# Mutations in a nanobody designed against a PAS domain-containing protein

Target, a PAS domain-containing protein from Rhodospirillales: MFDVKQSASAFRDTIKSQPLARLYDYWVSKSRGGRLPSRAQIDPLDVPELLPIIFLVDVAWSRGEPDFRFRLVGSKITEIVGSDPTGRNFSSFYDDANLAPMTELYSRVARHGEPFVNNSSAPFSDKDFVKLARLLLPLSEDGEQVDMILGALVFENV

Starting nanobody: QVQLVESGGGLVQAGGSLRLSCAASGFTLSSAYTYWYRQAPGKEREWVAAISPGDGATRYADSVKGRFTISRDNAKNTVYLQMNSLKPEDTAVYYCNVLEVNYKGPMRYYWGQGTQVTVSA

Structure prediction before any mutation:
Amino acid sequence: MFDVKQSASAFRDTIKSQPLARLYDYWVSKSRGGRLPSRAQIDPLDVPELLPIIFLVDVAWSRGEPDFRFRLVGSKITEIVGSDPTGRNFSSFYDDANLAPMTELYSRVARHGEPFVNNSSAPFSDKDFVKLARLLLPLSEDGEQVDMILGALVFENV
Amino acid sequence: QVQLVESGGGLVQAGGSLRLSCAASGFTLSSAYTYWYRQAPGKEREWVAAISPGDGATRYADSVKGRFTISRDNAKNTVYLQMNSLKPEDTAVYYCNVLEVNYKGPMRYYWGQGTQVTVSA
Repeated sequence: MFDVKQSASAFRDTIKSQPLARLYDYWVSKSRGGRLPSRAQIDPLDVPELLPIIFLVDVAWSRGEPDFRFRLVGSKITEIVGSDPTGRNFSSFYDDANLAPMTELYSRVARHGEPFVNNSSAPFSDKDFVKLARLLLPLSEDGEQVDMILGALVFENV
Repeated sequence: QVQLVESGGGLVQAGGSLRLSCAASGFTLSSAYTYWYRQAPGKEREWVAAISPGDGATRYADSVKGRFTISRDNAKNTVYLQMNSLKPEDTAVYYCNVLEVNYKGPMRYYWGQGTQVTVSA
């Protein structure tokens, strides 16, 4: 299992977006004994300025395979995406091109219990790009099996 | 159906006060997180204040601490934002936002339509 406190500074330095770094620091602050924070330790009142860009994904394990369902999706995310995925499984939300890559990404976070961050850009229209930065932070009630992923997306106008 | 209706906005001179209201129907505000956001022309929507379900713990953005107070009247199912010592930079549309509490399933957002606050110099 990822040791939150021992690995914090190395991973932290890879986060370039200030709002994402703030969420990461919050997640680290909720760790006890280097263990992953639980869902119960995450309070929307603690990070109200970030709430529009955060989301929660339930991780359900069946026969060693994870399944993902959106539990909470921030209002900035639903505004940019144009729909509200809250309550939907990944298989019912993502199109064929995105389902496998997204499932693989979240599965790596869930299996390894390690945070993930990247920056990307993608066409939003013929002339526009949506740059996004994504942070995924595993949560575990028992400190062993990941049962939820706390994430955030930062969008930049282009 | 859930409805959130903001009211109490208007024009006020700098240094003045206003009280905004967010009245809810179809939903019980004491069971949810309630937030005030604001959006000034040409700027991103920003968080202002929050009140928790149950005990009513509060939080404020640094720019409004000491000047704004969020509160909830459970009998009226209404959340208030008392705004004192208003400044021209407080000029914005103010939005009420509610986040549903659900530890077993989806948590949904609800937004009001907003109320305009204009602070003149």

The site comprised a helical stretch around target Asp43–Pro52, faced largely by the binder's CDR1, CDR2 and framework, and a strand at target Arg71–Val73, which CDR3 ran alongside. Numbering is sequential along each chain and follows no antibody scheme.

All structures and binding outcomes came from computation, and nothing was measured. Each round mutated the reference, the best binder up to that point.

## Round 1: Y33F, N102F, Y109L

Together, these mutations weakened predicted affinity. In CDR1, Phe33 lacked the hydroxyl that had hydrogen-bonded to target Asp43. In CDR3, Phe102 kept a backbone bond to target Arg71, while Leu109 lost contact with target Leu51 and Val73. Binder Arg108 also lost its salt bridge to target Asp84. No single cause was isolated.

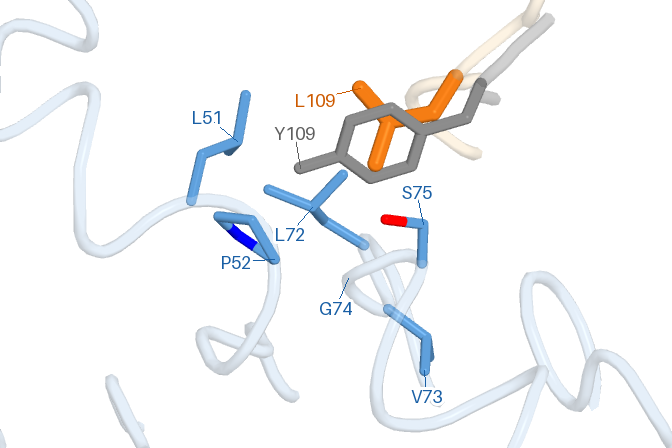
Y109L near target Leu51 and Leu72–Ser75, with the old side chain gray, the new one orange and target residues blue. Each close-up shows one of several predicted models, with close polar atoms joined by dashes; the text goes by what most predictions agree on, which may be fewer bonds.

## Round 2: Y103L, K104F, R108F

With these CDR3 mutations included, the binder was predicted to fall far short of the reference. Leu103 gave up packing against target Arg39, and position 104 still only grazed target Arg71. Phe108 rested on target Thr86 but could not replace arginine's salt bridge to target Asp84.

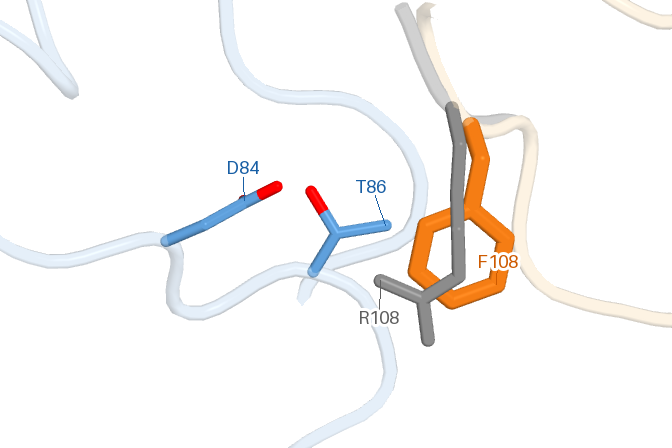
R108F with target Asp84 and Thr86.

## Round 3: R59A, Y103W, P106V

In the modelled complex, this combination sharply reduced affinity. Binder Arg59, Tyr103 and Pro106 had lain against target Leu45, Arg39 and Gly87, respectively. The variant could not be placed reliably, so its contacts offered no explanation.

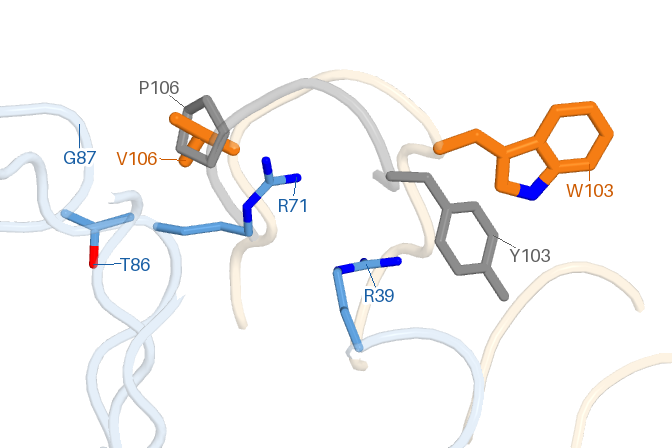
P106V and Y103W with target Arg39, Arg71, Thr86 and Gly87.

## Round 4: R59L

Following R59L in CDR2, the target was expected to be bound far less well. Leucine packed against target Leu45 as arginine had, so the contacts did not explain the drop. Arginine's positive charge may have suited the acidic surroundings, including target Asp46.

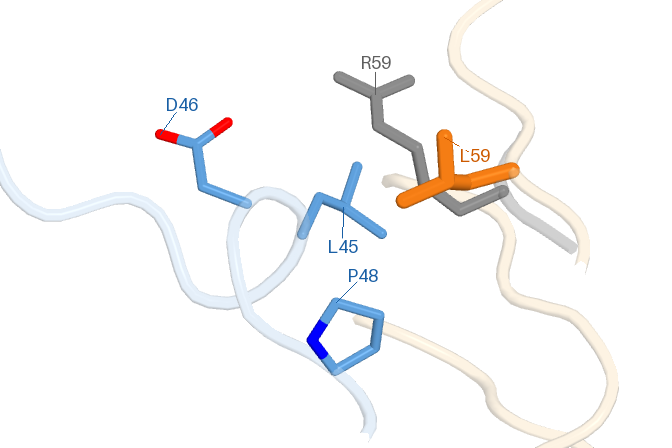
R59L with target Leu45, Asp46 and Pro48.

## Round 5: Y109V

Y109V improved predicted affinity and became the reference. Tyrosine had hydrogen-bonded to the backbone of target Leu51 and covered target Leu72–Gly74, whereas valine merely brushed the strand. Binder Arg108 also lost its salt bridge to target Asp84. These losses did not explain the gain, though the bulky ring may have hindered CDR3 from settling.

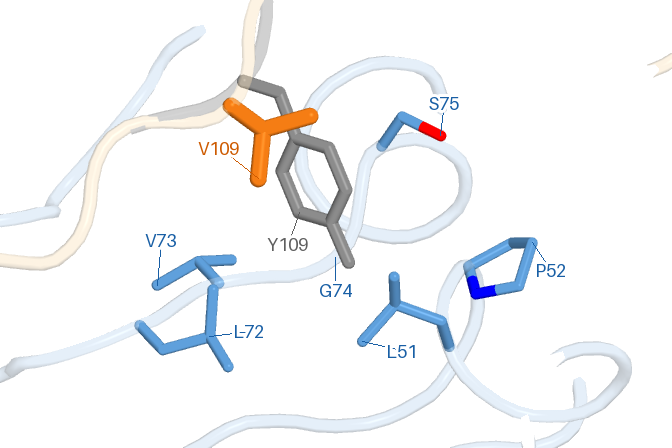
Y109V with target Leu51, Pro52 and Leu72–Ser75.

## Round 6: N97V, P106Y, M107N

Carrying these CDR3 mutations, the binder was computed to underperform the reference by a wide margin. Val97 lost a faint contact with target Leu51, as binder Leu99 lost its packing there. Tyr106 reached further, to target Arg69 and Thr86, and Asn107 kept the backbone pairing with target Arg71. Losing proline's rigidity or methionine's hydrophobicity may have contributed, but neither was tested alone.

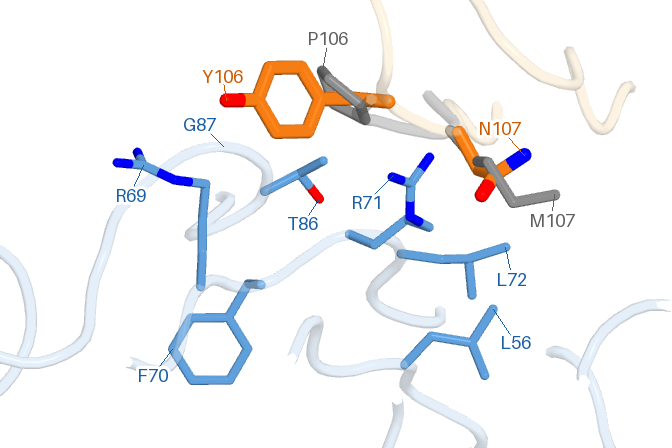
M107N and P106Y with target Leu56, Arg69–Leu72, Thr86 and Gly87.

## Round 7: Y33F

On its own, Y33F was an affinity-reducing change in the model. The ring still packed against target Pro44 and Leu45, but the hydrogen bond to target Asp43 disappeared. This suggested that the carboxylate needed a donor from binder position 33.

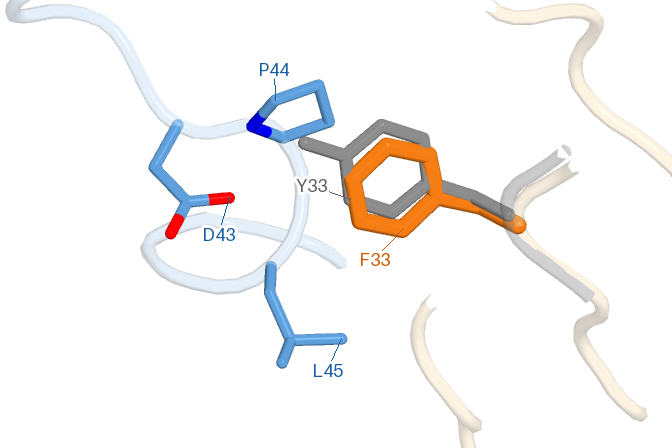
Y33F with target Asp43, Pro44 and Leu45.

## Round 8: Y103V

After Y103V, predicted binding stayed about level with the reference, which was retained. Valine lost the packing against target Arg39 but preserved the backbone hydrogen bond to target Arg71. The aromatic ring therefore appeared dispensable.

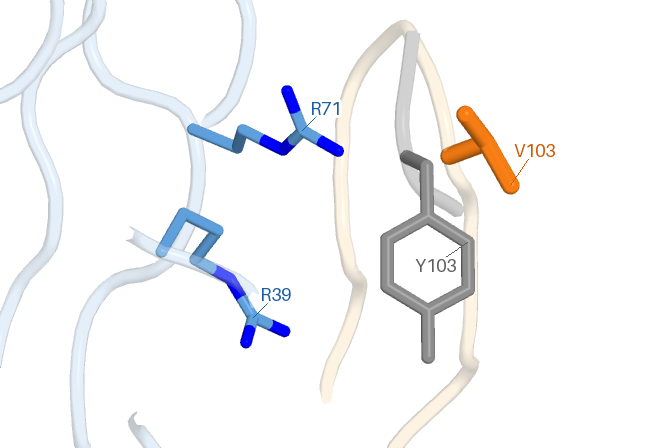
Y103V with target Arg39 and Arg71.

## Round 9: Y103L, K104F, V109Q

These mutations left predicted affinity about as it was and were not adopted. Leu103 kept its backbone bond to target Arg71, Phe104 stayed peripheral, and Gln109 added a hydrogen bond to the backbone of target Val73. Tolerance of Y103L and K104F here pointed to R108F as the likely liability in round 2, although the backgrounds differed.

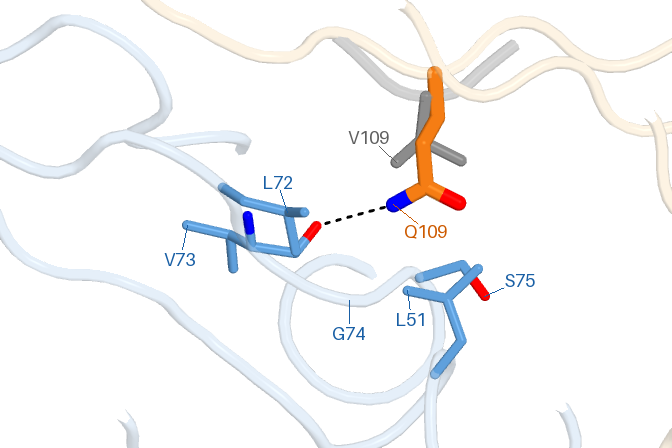
V109Q with target Leu51 and Leu72–Ser75.

## Round 10: A57M

With A57M in CDR2, the binder was expected to track the reference closely, and alanine was kept. The longer side chain still only skimmed target Leu45. Binder Arg59 lost a salt bridge that it made to target Asp46 in the reference, apparently at little cost.

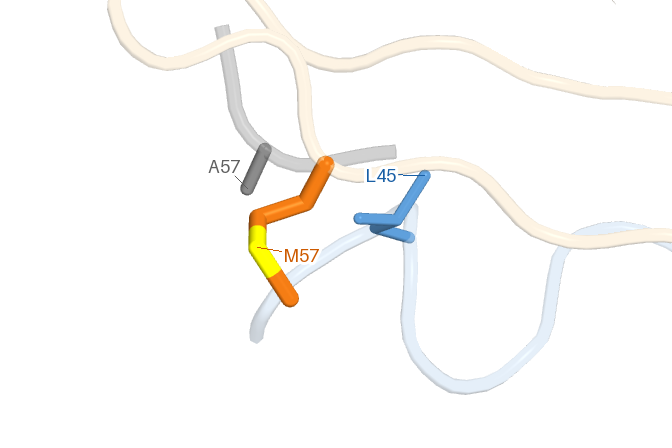
A57M with target Leu45.

## Round 11: Y35S

Y35S in CDR1 lowered the computed affinity. Tyrosine had packed against target Pro48 and Leu51 and hydrogen-bonded to the backbone of target Pro44. Serine was probably too small to cover this hydrophobic patch. Binder Tyr33 also lost its bond to target Asp43, and new contacts from binder Ala50 and Arg59 did not compensate.

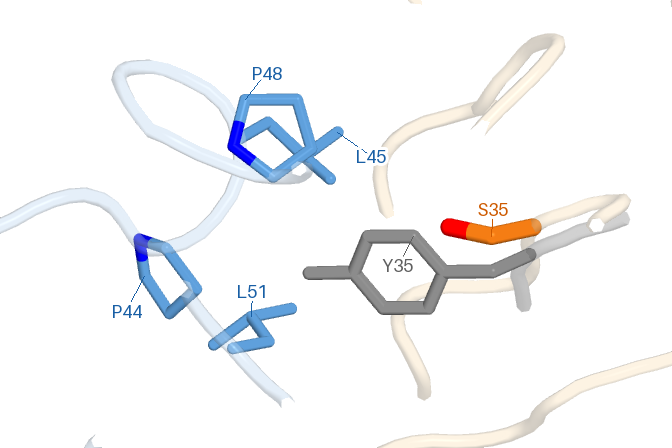
Y35S with target Pro44, Leu45, Pro48 and Leu51.

## Round 12: R108S

Following R108S, the target was predicted to be bound much more weakly. In the reference, arginine packed against target Thr86 and hydrogen-bonded to its backbone, while serine made no persistent contact. Binder Tyr35 also lost its bond to target Pro44. Together with round 2, this suggested a need for both reach and hydrogen-bond donation.

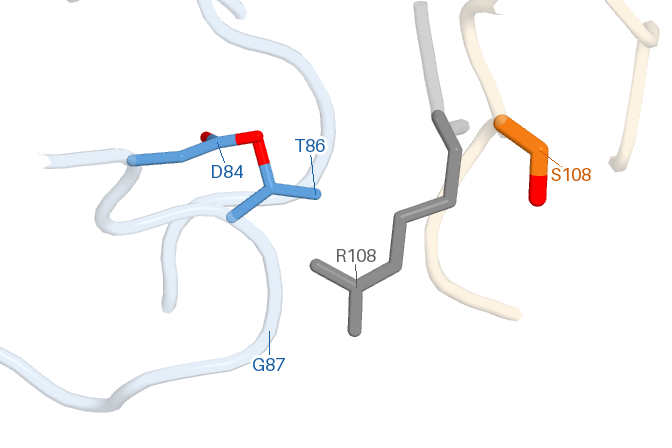
R108S with target Asp84, Thr86 and Gly87.

## Round 13: K104D

K104D left modelled affinity essentially unchanged, and lysine was retained. Both side chains made only glancing contact with target Arg71, which probably explained why reversing the charge mattered so little.

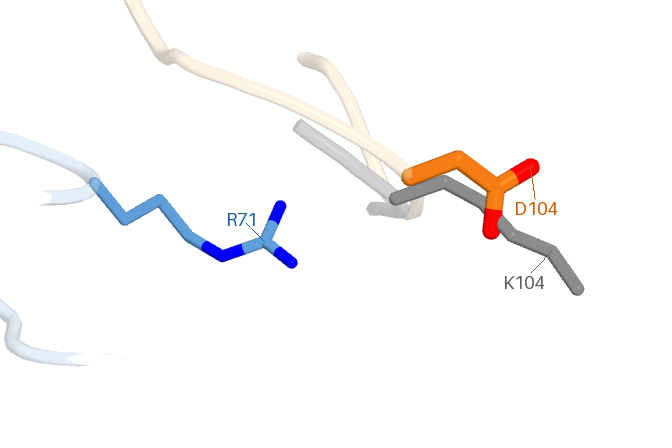
K104D with target Arg71.

## Round 14: Y35F, R59N, L99G

With these mutations, the binder was predicted to trail the reference badly. They removed the hydroxyl of binder Tyr35, the charge of binder Arg59, and the binder Leu99 side chain that had packed against target Pro44, Leu51 and Leu72. No dependable binding geometry emerged, and the effects could not be separated.

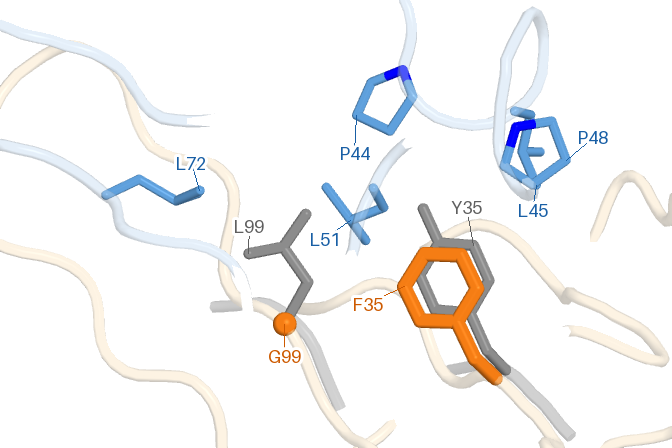
Y35F and L99G with target Pro44, Leu45, Pro48, Leu51 and Leu72.

## Round 15: Y33Q

Y33Q enhanced affinity in the modelled complex and was carried forward. Glutamine kept the hydrogen bond to target Asp43 and packing against target Leu45, but released target Pro44. Binder Tyr35 shifted its hydrogen bond from target Pro44 to Leu45, and binder Asn102 lost its bond to target Arg71. A slimmer, flexible donor apparently fitted better than a ring.

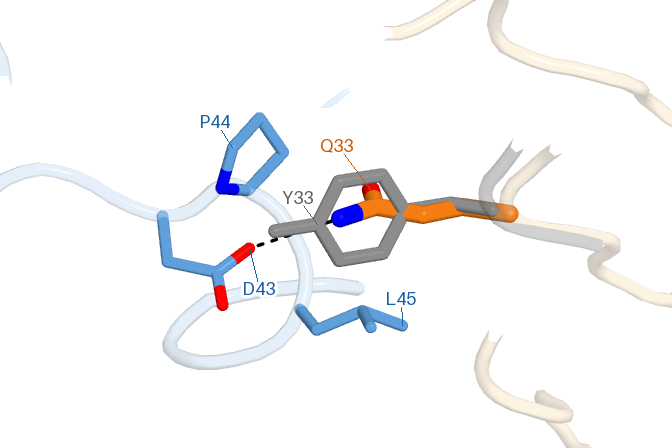
Y33Q with target Asp43, Pro44 and Leu45.

## Round 16: P53S, Y103L, V109Q

Following these mutations, the target was predicted to be bound better, and the variant became the reference. Leu103 gained packing against target Arg39 and Ala40, and Gln109 hydrogen-bonded to the backbone of target Val73. Position 53 in CDR2 made no lasting contact either way, while binder Tyr37 and Arg59 lost hydrogen bonds to the target backbone. Y103L and V109Q had also appeared in the neutral round 9, so the gain could not be assigned to any one mutation.

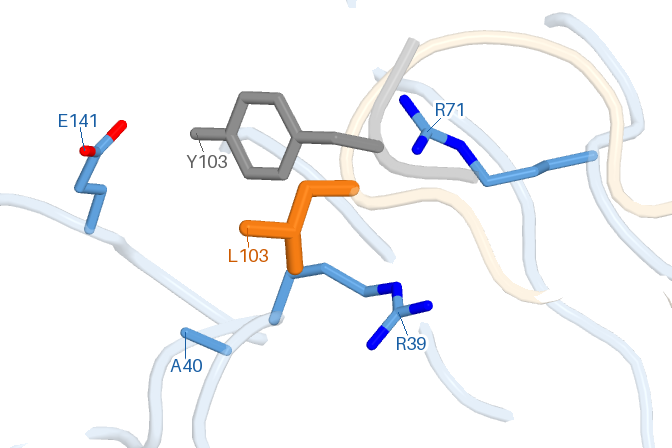
Y103L with target Arg39, Ala40, Arg71 and Glu141.

## Round 17: Q33Y

The reversion Q33Y weakened predicted affinity, and glutamine was kept. Tyrosine retained the bond to target Asp43 and packed more broadly, but binder Leu103 lost contact with target Ala40, and binder Met107 with target Arg39. The ring may have shifted CDR3 away from that helix.

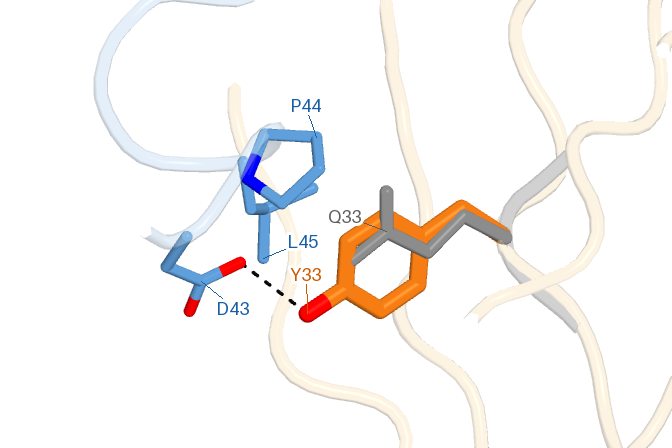
Q33Y with target Asp43, Pro44 and Leu45.

## Final design

The best design, from round 16, carried Y33Q, P53S, Y103L and Y109Q. It was predicted to bind far better than the starting nanobody, with a confidently modelled interface.

Final sequence: QVQLVESGGGLVQAGGSLRLSCAASGFTLSSAQTYWYRQAPGKEREWVAAISSGDGATRYADSVKGRFTISRDNAKNTVYLQMNSLKPEDTAVYYCNVLEVNLKGPMRQYWGQGTQVTVSA

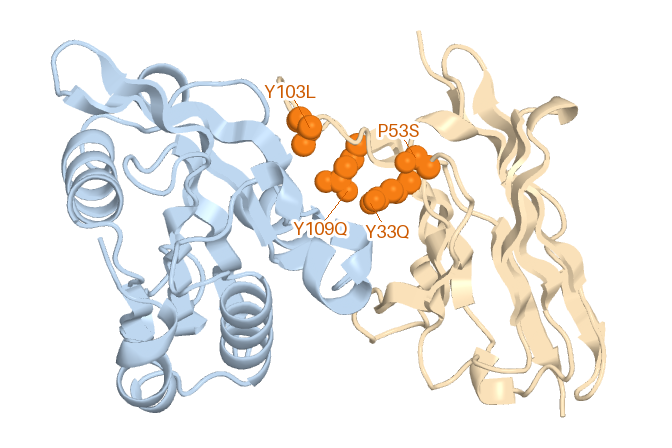
The final complex, with the target pale blue, the binder pale orange and side chains differing from the start as orange spheres.

## What the predictions favored

On the helical side, the predictions favored a hydrogen-bond donor at binder position 33 for target Asp43, with glutamine preferred to tyrosine. They also favored Tyr35 over target Pro48 and Leu51, and Arg59 beside target Leu45. Binder Leu99 added hydrophobic packing but was never changed alone, and the framework contacts of Tyr37, Glu44, Trp47 and Trp111 went untested.

Along the strand, binder residues 103 and 107 held target Arg71 through backbone bonds, and an aliphatic side chain sufficed at 103. Arginine was favored at 108, near target Thr86, and valine or glutamine at 109, near target Val73. Binder positions 57 and 104 appeared permissive.

The predictions argued against Phe33, Ser35, Leu59, Ser108 and Tyr109 in the binder. More contact was not reliably better: at positions 33 and 109, smaller side chains that touched less of the target were favored over tyrosine.